# Mutating a minibinder against a DUF1488 family protein

The binder covers a short stretch near the N-terminus of its target, a DUF1488 family protein. There, a helix bearing aromatic and acidic side chains runs into a loop that presents proline, glutamine and histidine.

Target sequence: MRIREETYWEWADPQLHSRSHDELLSDGSSIDVQVRLSRTGATQLFLGVYASHGKAMVEEYYKNRPGESMTRAMVWGVDRARALLTGGLPVEQAPLRRQA

Starting binder, 80 residues: SPSLTAQIEQKIEDHRKLVIAQEGPGISEASQLEALVFFAEYMIYKLKKEGSEDAARQIKVYEKALARLQRELAAAEAAQ

Folding the sequences together gives this model.
């Protein structure tokens, strides 16, 4: 059960259709990555990382992922969320671990 | 003119129709109810940020609807 913070609710838009990737880890922590097209066709991305008791560890969103399809943005977002959960290097600092 | 409660229940029903249109007619009742719970939570959050007396009246109606939707969702999940 996730406790959403202000970043999630600023992201949320009931009028837009989102694709979601949801992971629940064995220690009870979880990842939520969502992508959608804005009303103007820009690719938008949300990612959230949550502790086992549901408190948000990280919530980020991006209003525009220039030049990225929803599929590419999803892959990037999942990779970043997993890295943030493990305390690893930021995804943008290790581009070769991304789909090329 | 419809009461505030009737107006808000119509907005909730309009959102249900949108969800069905987006997901297709085979969407389960539980999935529909999840979307309506989300919609009510979203509306409450936005109305709290607005902070007006009119928003406060709407929040009370949405909170009542949210509680109902949550009970309906629990029932739908239990019936699976």
């Amino acid at each position: 059960m996730r406790i959403r913070e202000e970043t999630y609710w600023e992201w949320a838009d009931p009028q837009l259709h989102s694709r979601s990737h949801d992971e629940l880890l064995s220690d009870g922590s979880s990842i939520d990555v969502q992508v959608r097209l804005s009303r103007t066709g820009a690719t938008q991305l949300f990612l959230g990382v949550y502790a086992s008791h549901g408190k948000a560890m990280v919530e980020e969103y991006y209003k525009n992922r220039p030049g990225e399809s929803m599929t590419r943005a999803m892959v990037w977002g999942v990779d970043r969320a997993r890295a943030l959960l493990t305390g690893g290097l930021p995804v943008e600092q290790a581009p070769l671990r991304r789909q090329a | 003119s419809p009461s505030l409660t009737a107006q808000i229940e119509q907005k909730i029903e309009d959102h249900r129709k949108l969800v069905i249109a987006q997901e297709g007619p085979g969407i389960s009742e539980a999935s529909q109810l999840e979307a309506l719970v989300f919609f009510a939570e979203y509306m409450i959050y936005k109305l709290k940020k607005e902070g007006s007396e009119d928003a406060a009246r709407q929040i009370k109606v949405y909170e009542k609807a949210l509680a109902r939707l949550q009970r309906e969702l629990a029932a739908a999940e239990a019936a699976q």

All structures and effects described here come from computational prediction, not measurement.

Initially, binder helix 1 lies along the target loop, with H15 against P14, L18 against Q15, and Q22 and E23 at H17. Binder helix 2 sets F38, F39, E41, Y42 and Y45 on the patch formed by target Y8, W9, A12 and P14, while its K49 forms a salt bridge with target E6. Each mutant is compared with the baseline, the best design so far.

## Y42L

The model indicates that Y42L likely diminishes binding greatly. Binder Y42 rests against target W9, A12 and P14, and with leucine there the binder cannot be placed reliably. A smaller aliphatic side chain probably cannot span helix and loop as the ring does. Tyrosine stays.

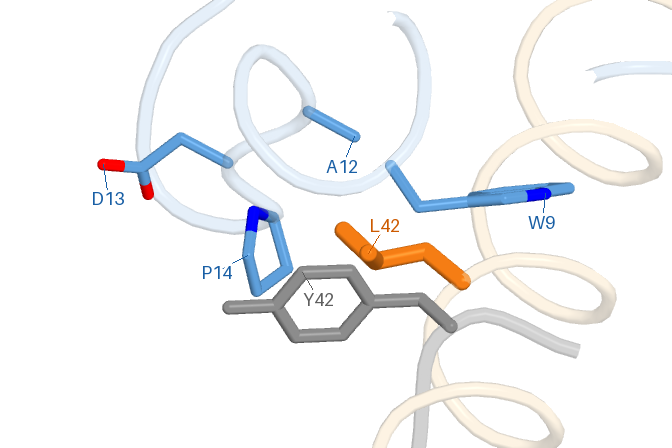
Y42L beside target W9, A12, D13 and P14, with the old side chain gray, the new one orange and target residues blue. Throughout, dashed lines are the polar contacts of just the one model drawn; only those that persist from model to model count as bonds in the text.

## E77R

Set against the baseline, E77R is predicted to roughly match it. Neither side chain at this helix 3 position keeps contact with the target. Binder F38 gains a contact with target D13, without evident benefit, and the mutation is left out.

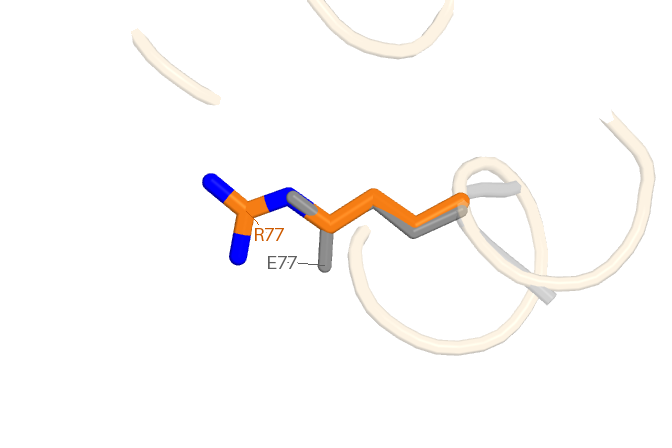
E77R, with the old binder laid onto the new pose and no target residue close enough to draw.

## L18R

Adding L18R is expected to leave binding about the same. Arginine preserves leucine's packing against target Q15 and adds a hydrogen bond to it. That bond may only repay the cost of displacing water from the polar groups. Leucine is retained.

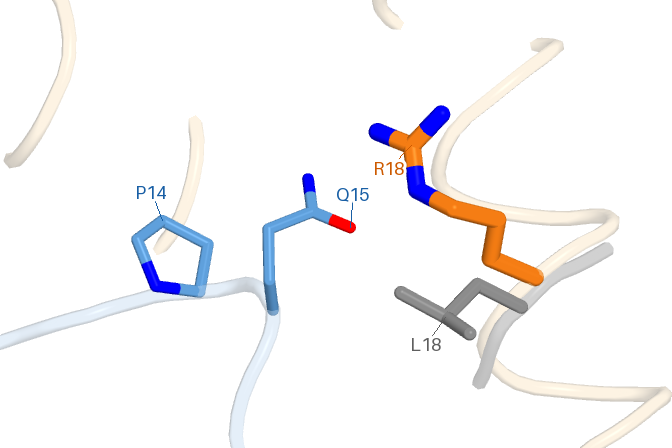
L18R beside target P14 and Q15.

## Y45E

According to the model, Y45E likely weakens binding severely. Binder Y45 lies against target W9, whereas the mutant has no dependable pose. Glutamate removes an aromatic surface and brings negative charge toward an acidic helix, and either could hurt. The baseline stands.

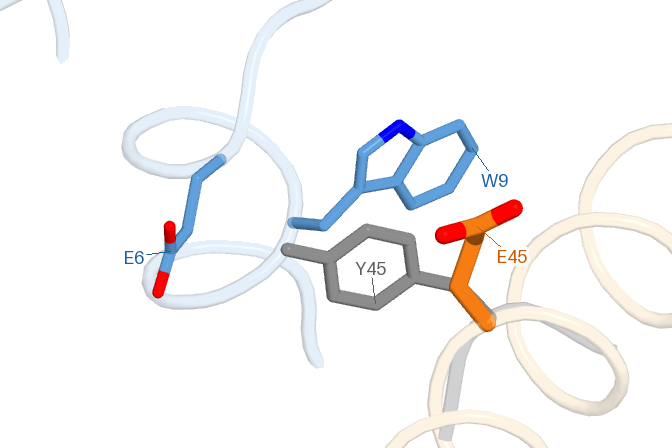
Y45E laid onto the earlier pose, near target E6 and W9.

## F39Y

The F39Y mutant comes out about level with the baseline in prediction. Both rings contact target P14, so the added hydroxyl seems tolerated without contributing. Phenylalanine stays.

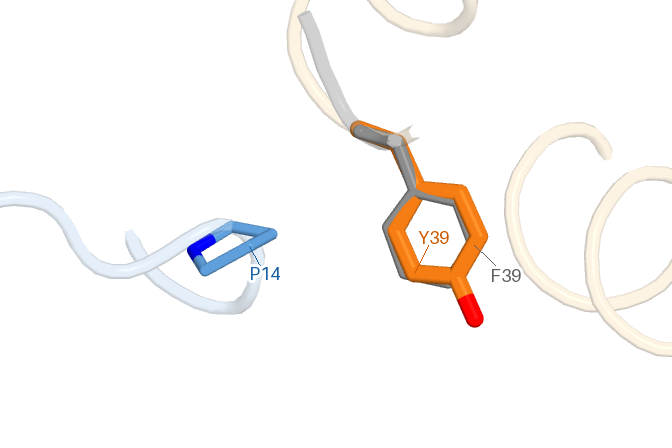
F39Y beside target P14.

## E23L

Introducing E23L is expected to tighten binding. Binder E23 hydrogen-bonds to target H17, and leucine packs against that residue instead. A histidine ring offers a flat face as well as polar nitrogens, and nonpolar contact appears to suit it in this design. This mutant becomes the baseline.

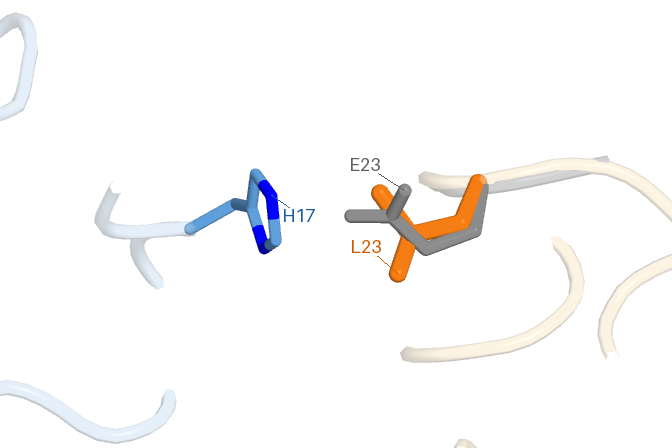
E23L beside target H17, with the old binder laid onto the new pose.

## H15V

By the model's account, H15V likely causes a large loss of binding. Binder H15 sits against target P14, and the valine mutant yields no trustworthy complex. Proline packs well on flat rings, which short, branched valine presumably cannot imitate; valine is also a poor helix former. Histidine is kept.

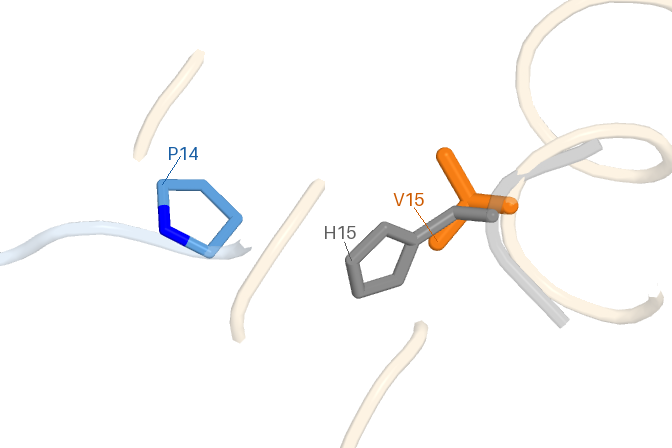
H15V beside target P14.

## E41D

E41D is predicted to underperform the baseline. Both acids touch target W9, so the contacts alone do not explain the loss. Aspartate's shorter reach or lower helix propensity may matter. The mutation is dropped.

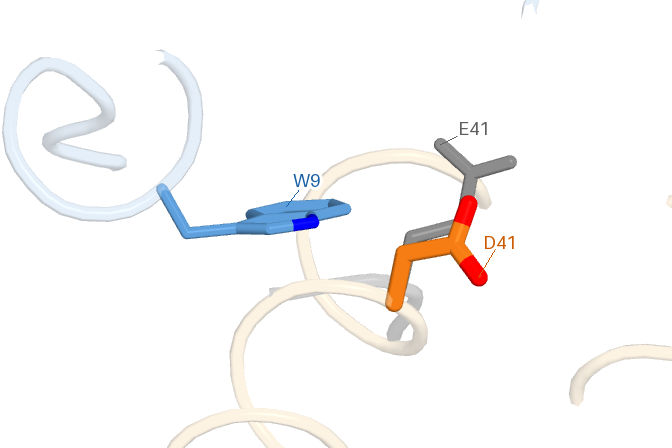
E41D beside target W9.

## L18N, F38M and Y45R

Together, L18N, F38M and Y45R are expected to make binding much weaker. In the baseline, binder L18 meets target Q15, F38 meets Y8, W9, A12 and P14, and Y45 meets W9. The mutant cannot be positioned with confidence, and the loss cannot be assigned to any one mutation. None is kept.

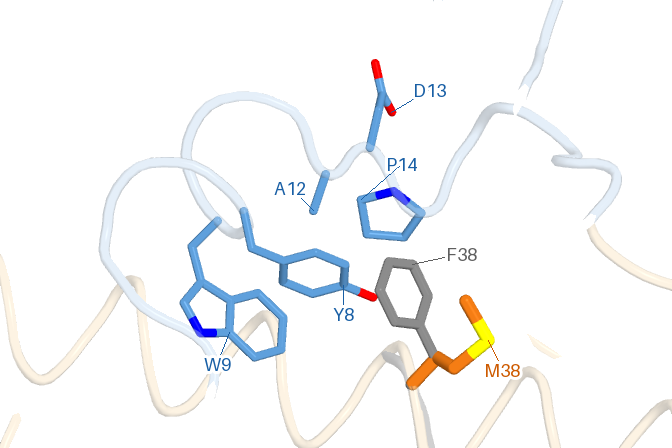
F38M in the triple mutant, laid onto the earlier pose, with target Y8, W9, A12, D13 and P14.

## Q22W

The model suggests that Q22W likely enhances binding. In the current baseline, binder Q22 hydrogen-bonds to the backbone of target Q15. Tryptophan trades that bond for packing across Q15, L16 and H17, and its broad indole plausibly covers more of the loop. W22 joins L23 in the baseline.

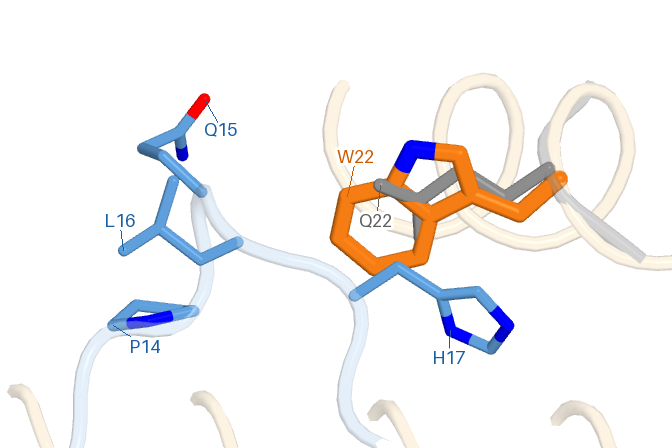
Q22W beside target P14, Q15, L16 and H17, with the old binder laid onto the new pose.

## F38M

On its own, F38M is predicted to fall short of the baseline. Methionine still reaches target Y8 and W9 but loses A12 and P14. The phenyl ring's value seems to lie in touching helix and loop at once, and it stays.

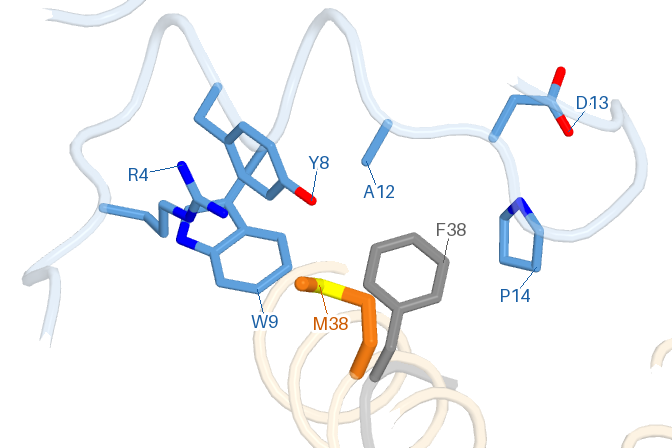
F38M with target R4, Y8, W9, A12, D13 and P14.

## L18R, W22F and F39M

Adding L18R, W22F and F39M is expected to weaken binding greatly. Binder R18 hydrogen-bonds to target Q15 in place of packing, and F22 keeps only H17 of tryptophan's partners. Binder M39 still meets target P14, and F38 picks up D13. Reduced coverage of the loop is a plausible cause, but the individual effects are not separated. The baseline is unchanged.

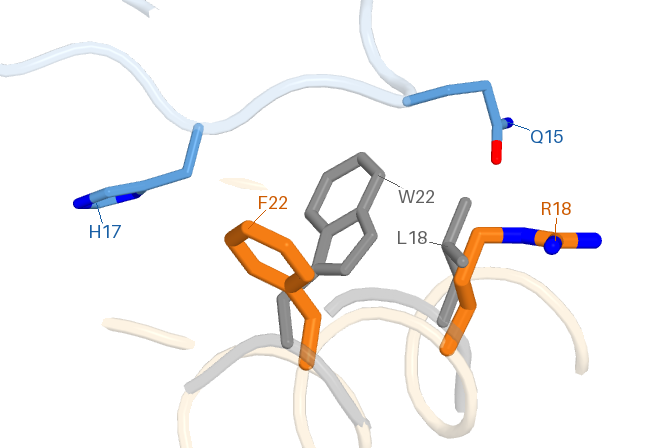
W22F and L18R beside target Q15 and H17, with the old binder laid onto the new pose.

## F38G

In the model, F38G likely diminishes binding sharply. Where phenylalanine contacts target Y8, W9, A12 and P14, glycine only grazes W9. Removing the side chain probably leaves a gap and may also loosen binder helix 2. The mutation is discarded.

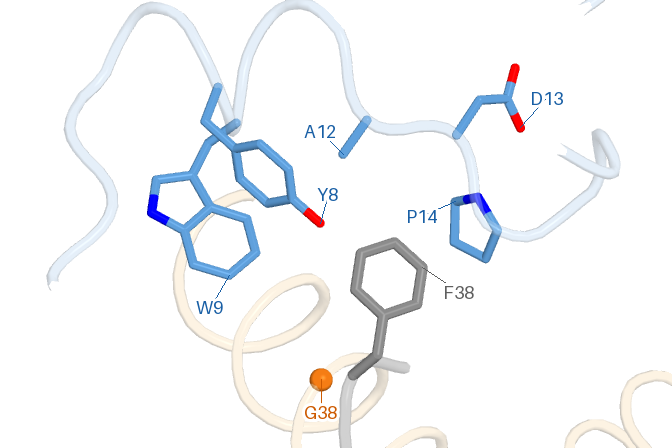
F38G with target Y8, W9, A12, D13 and P14.

## K46R

K46R is predicted to perform much like the baseline. This conservative exchange keeps the positive charge, and neither side chain engages the target consistently. Lysine remains.

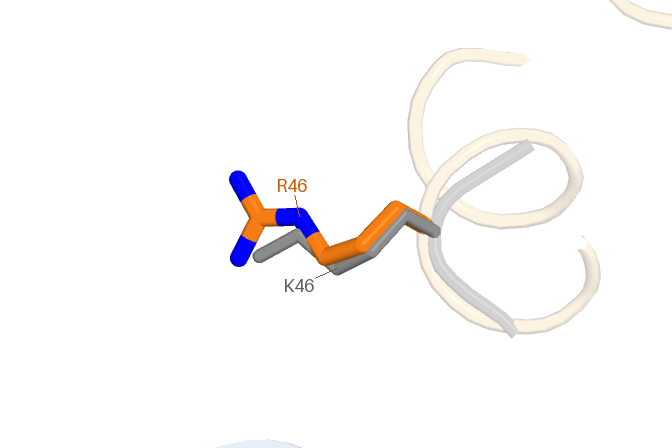
K46R, with no target residue close enough to draw.

## Y45N

Introducing Y45N is expected to make binding far weaker. Without the tyrosine against target W9, no reliable pose emerges. Asparagine is neutral yet fares like glutamate, which points to the missing ring more than to charge. Y45 stays.

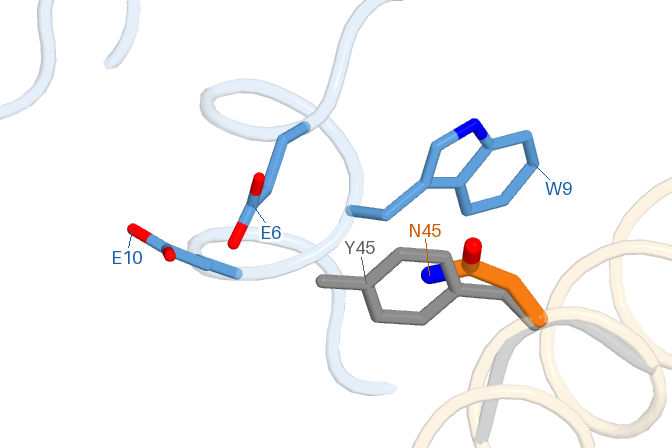
Y45N laid onto the earlier pose, near target E6, W9 and E10.

## L23E, E41K and E77R

From what the model says, L23E, E41K and E77R together likely enhance binding greatly. Binder position 23 returns from packing against target H17 to hydrogen-bonding with it, K41 lies against target W9 as E41 does, and position 77 still lacks a lasting contact.

These contacts do not account for so large a gain. Lysine may suit a helix carrying target E6 and E10, while its methylene groups cover the tryptophan. However, E41K is never tested alone, and the other positions may behave differently in this background, so the credit belongs to the set. All three enter the baseline.

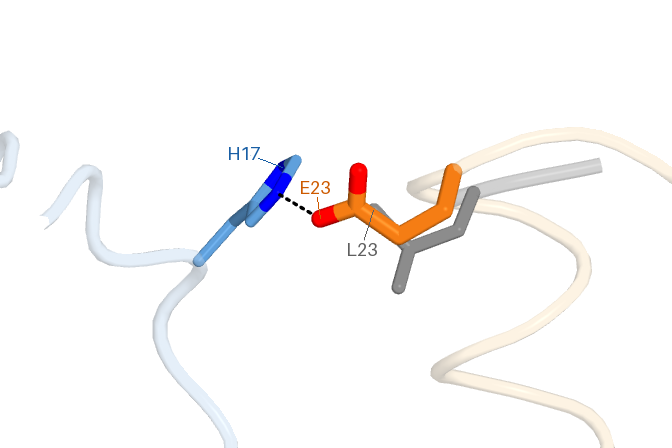
L23E beside target H17.

## F38S

F38S is predicted to trail the baseline. Serine merely brushes target W9, giving up the ring's packing against Y8, W9, A12 and P14. The loss is milder than with glycine, although the baselines differ and the contacts do not show why. Phenylalanine is retained.

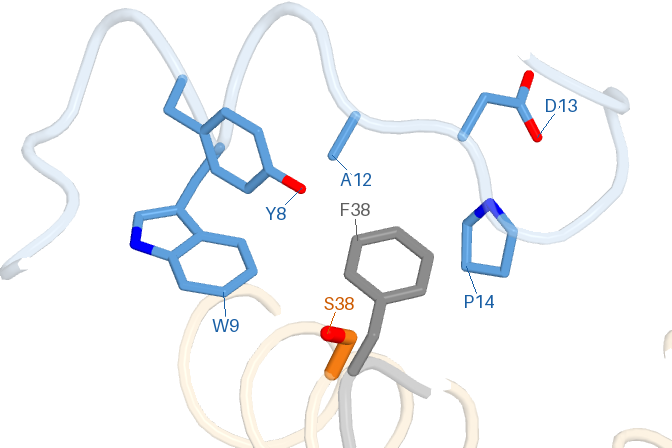
F38S with target Y8, W9, A12, D13 and P14.

## The resulting design: Q22W, E41K and E77R

The best design overall carries Q22W, E41K and E77R, with position 23 back at glutamate. It is predicted to bind far better than the starting binder, and its interface is modelled with confidence. Binder Y45 now touches target E6 as well as W9, and the initial salt bridge from binder K49 no longer appears.

Final sequence: SPSLTAQIEQKIEDHRKLVIAWEGPGISEASQLEALVFFAKYMIYKLKKEGSEDAARQIKVYEKALARLQRELAAARAAQ

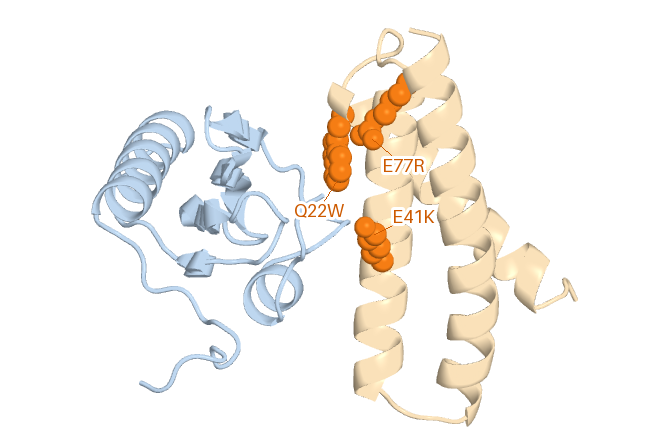
The final complex, with the target pale blue, the binder pale orange and side chains that differ from the start as orange spheres.

## What this target wants from a binder

The predictions favor rings around target W9 and P14: binder F38 and Y42 bridging helix and loop, Y45 against W9, and H15 against P14. They also favor tryptophan at binder position 22, spread across target Q15, L16 and H17. At position 41, lysine belongs to the best combination, whereas aspartate is disfavored.

Other binder positions allow more choice. Position 23 can meet target H17 with leucine or glutamate, the latter appearing in the best design alongside K41 and R77. As single mutations, arginine at 18 and tyrosine at 39 make little predicted difference, as does arginine at the noncontacting positions 46 and 77.

Above all, the predictions argue against replacing the rings at binder positions 15, 38, 42 and 45 with nonaromatic side chains, whether polar or hydrophobic.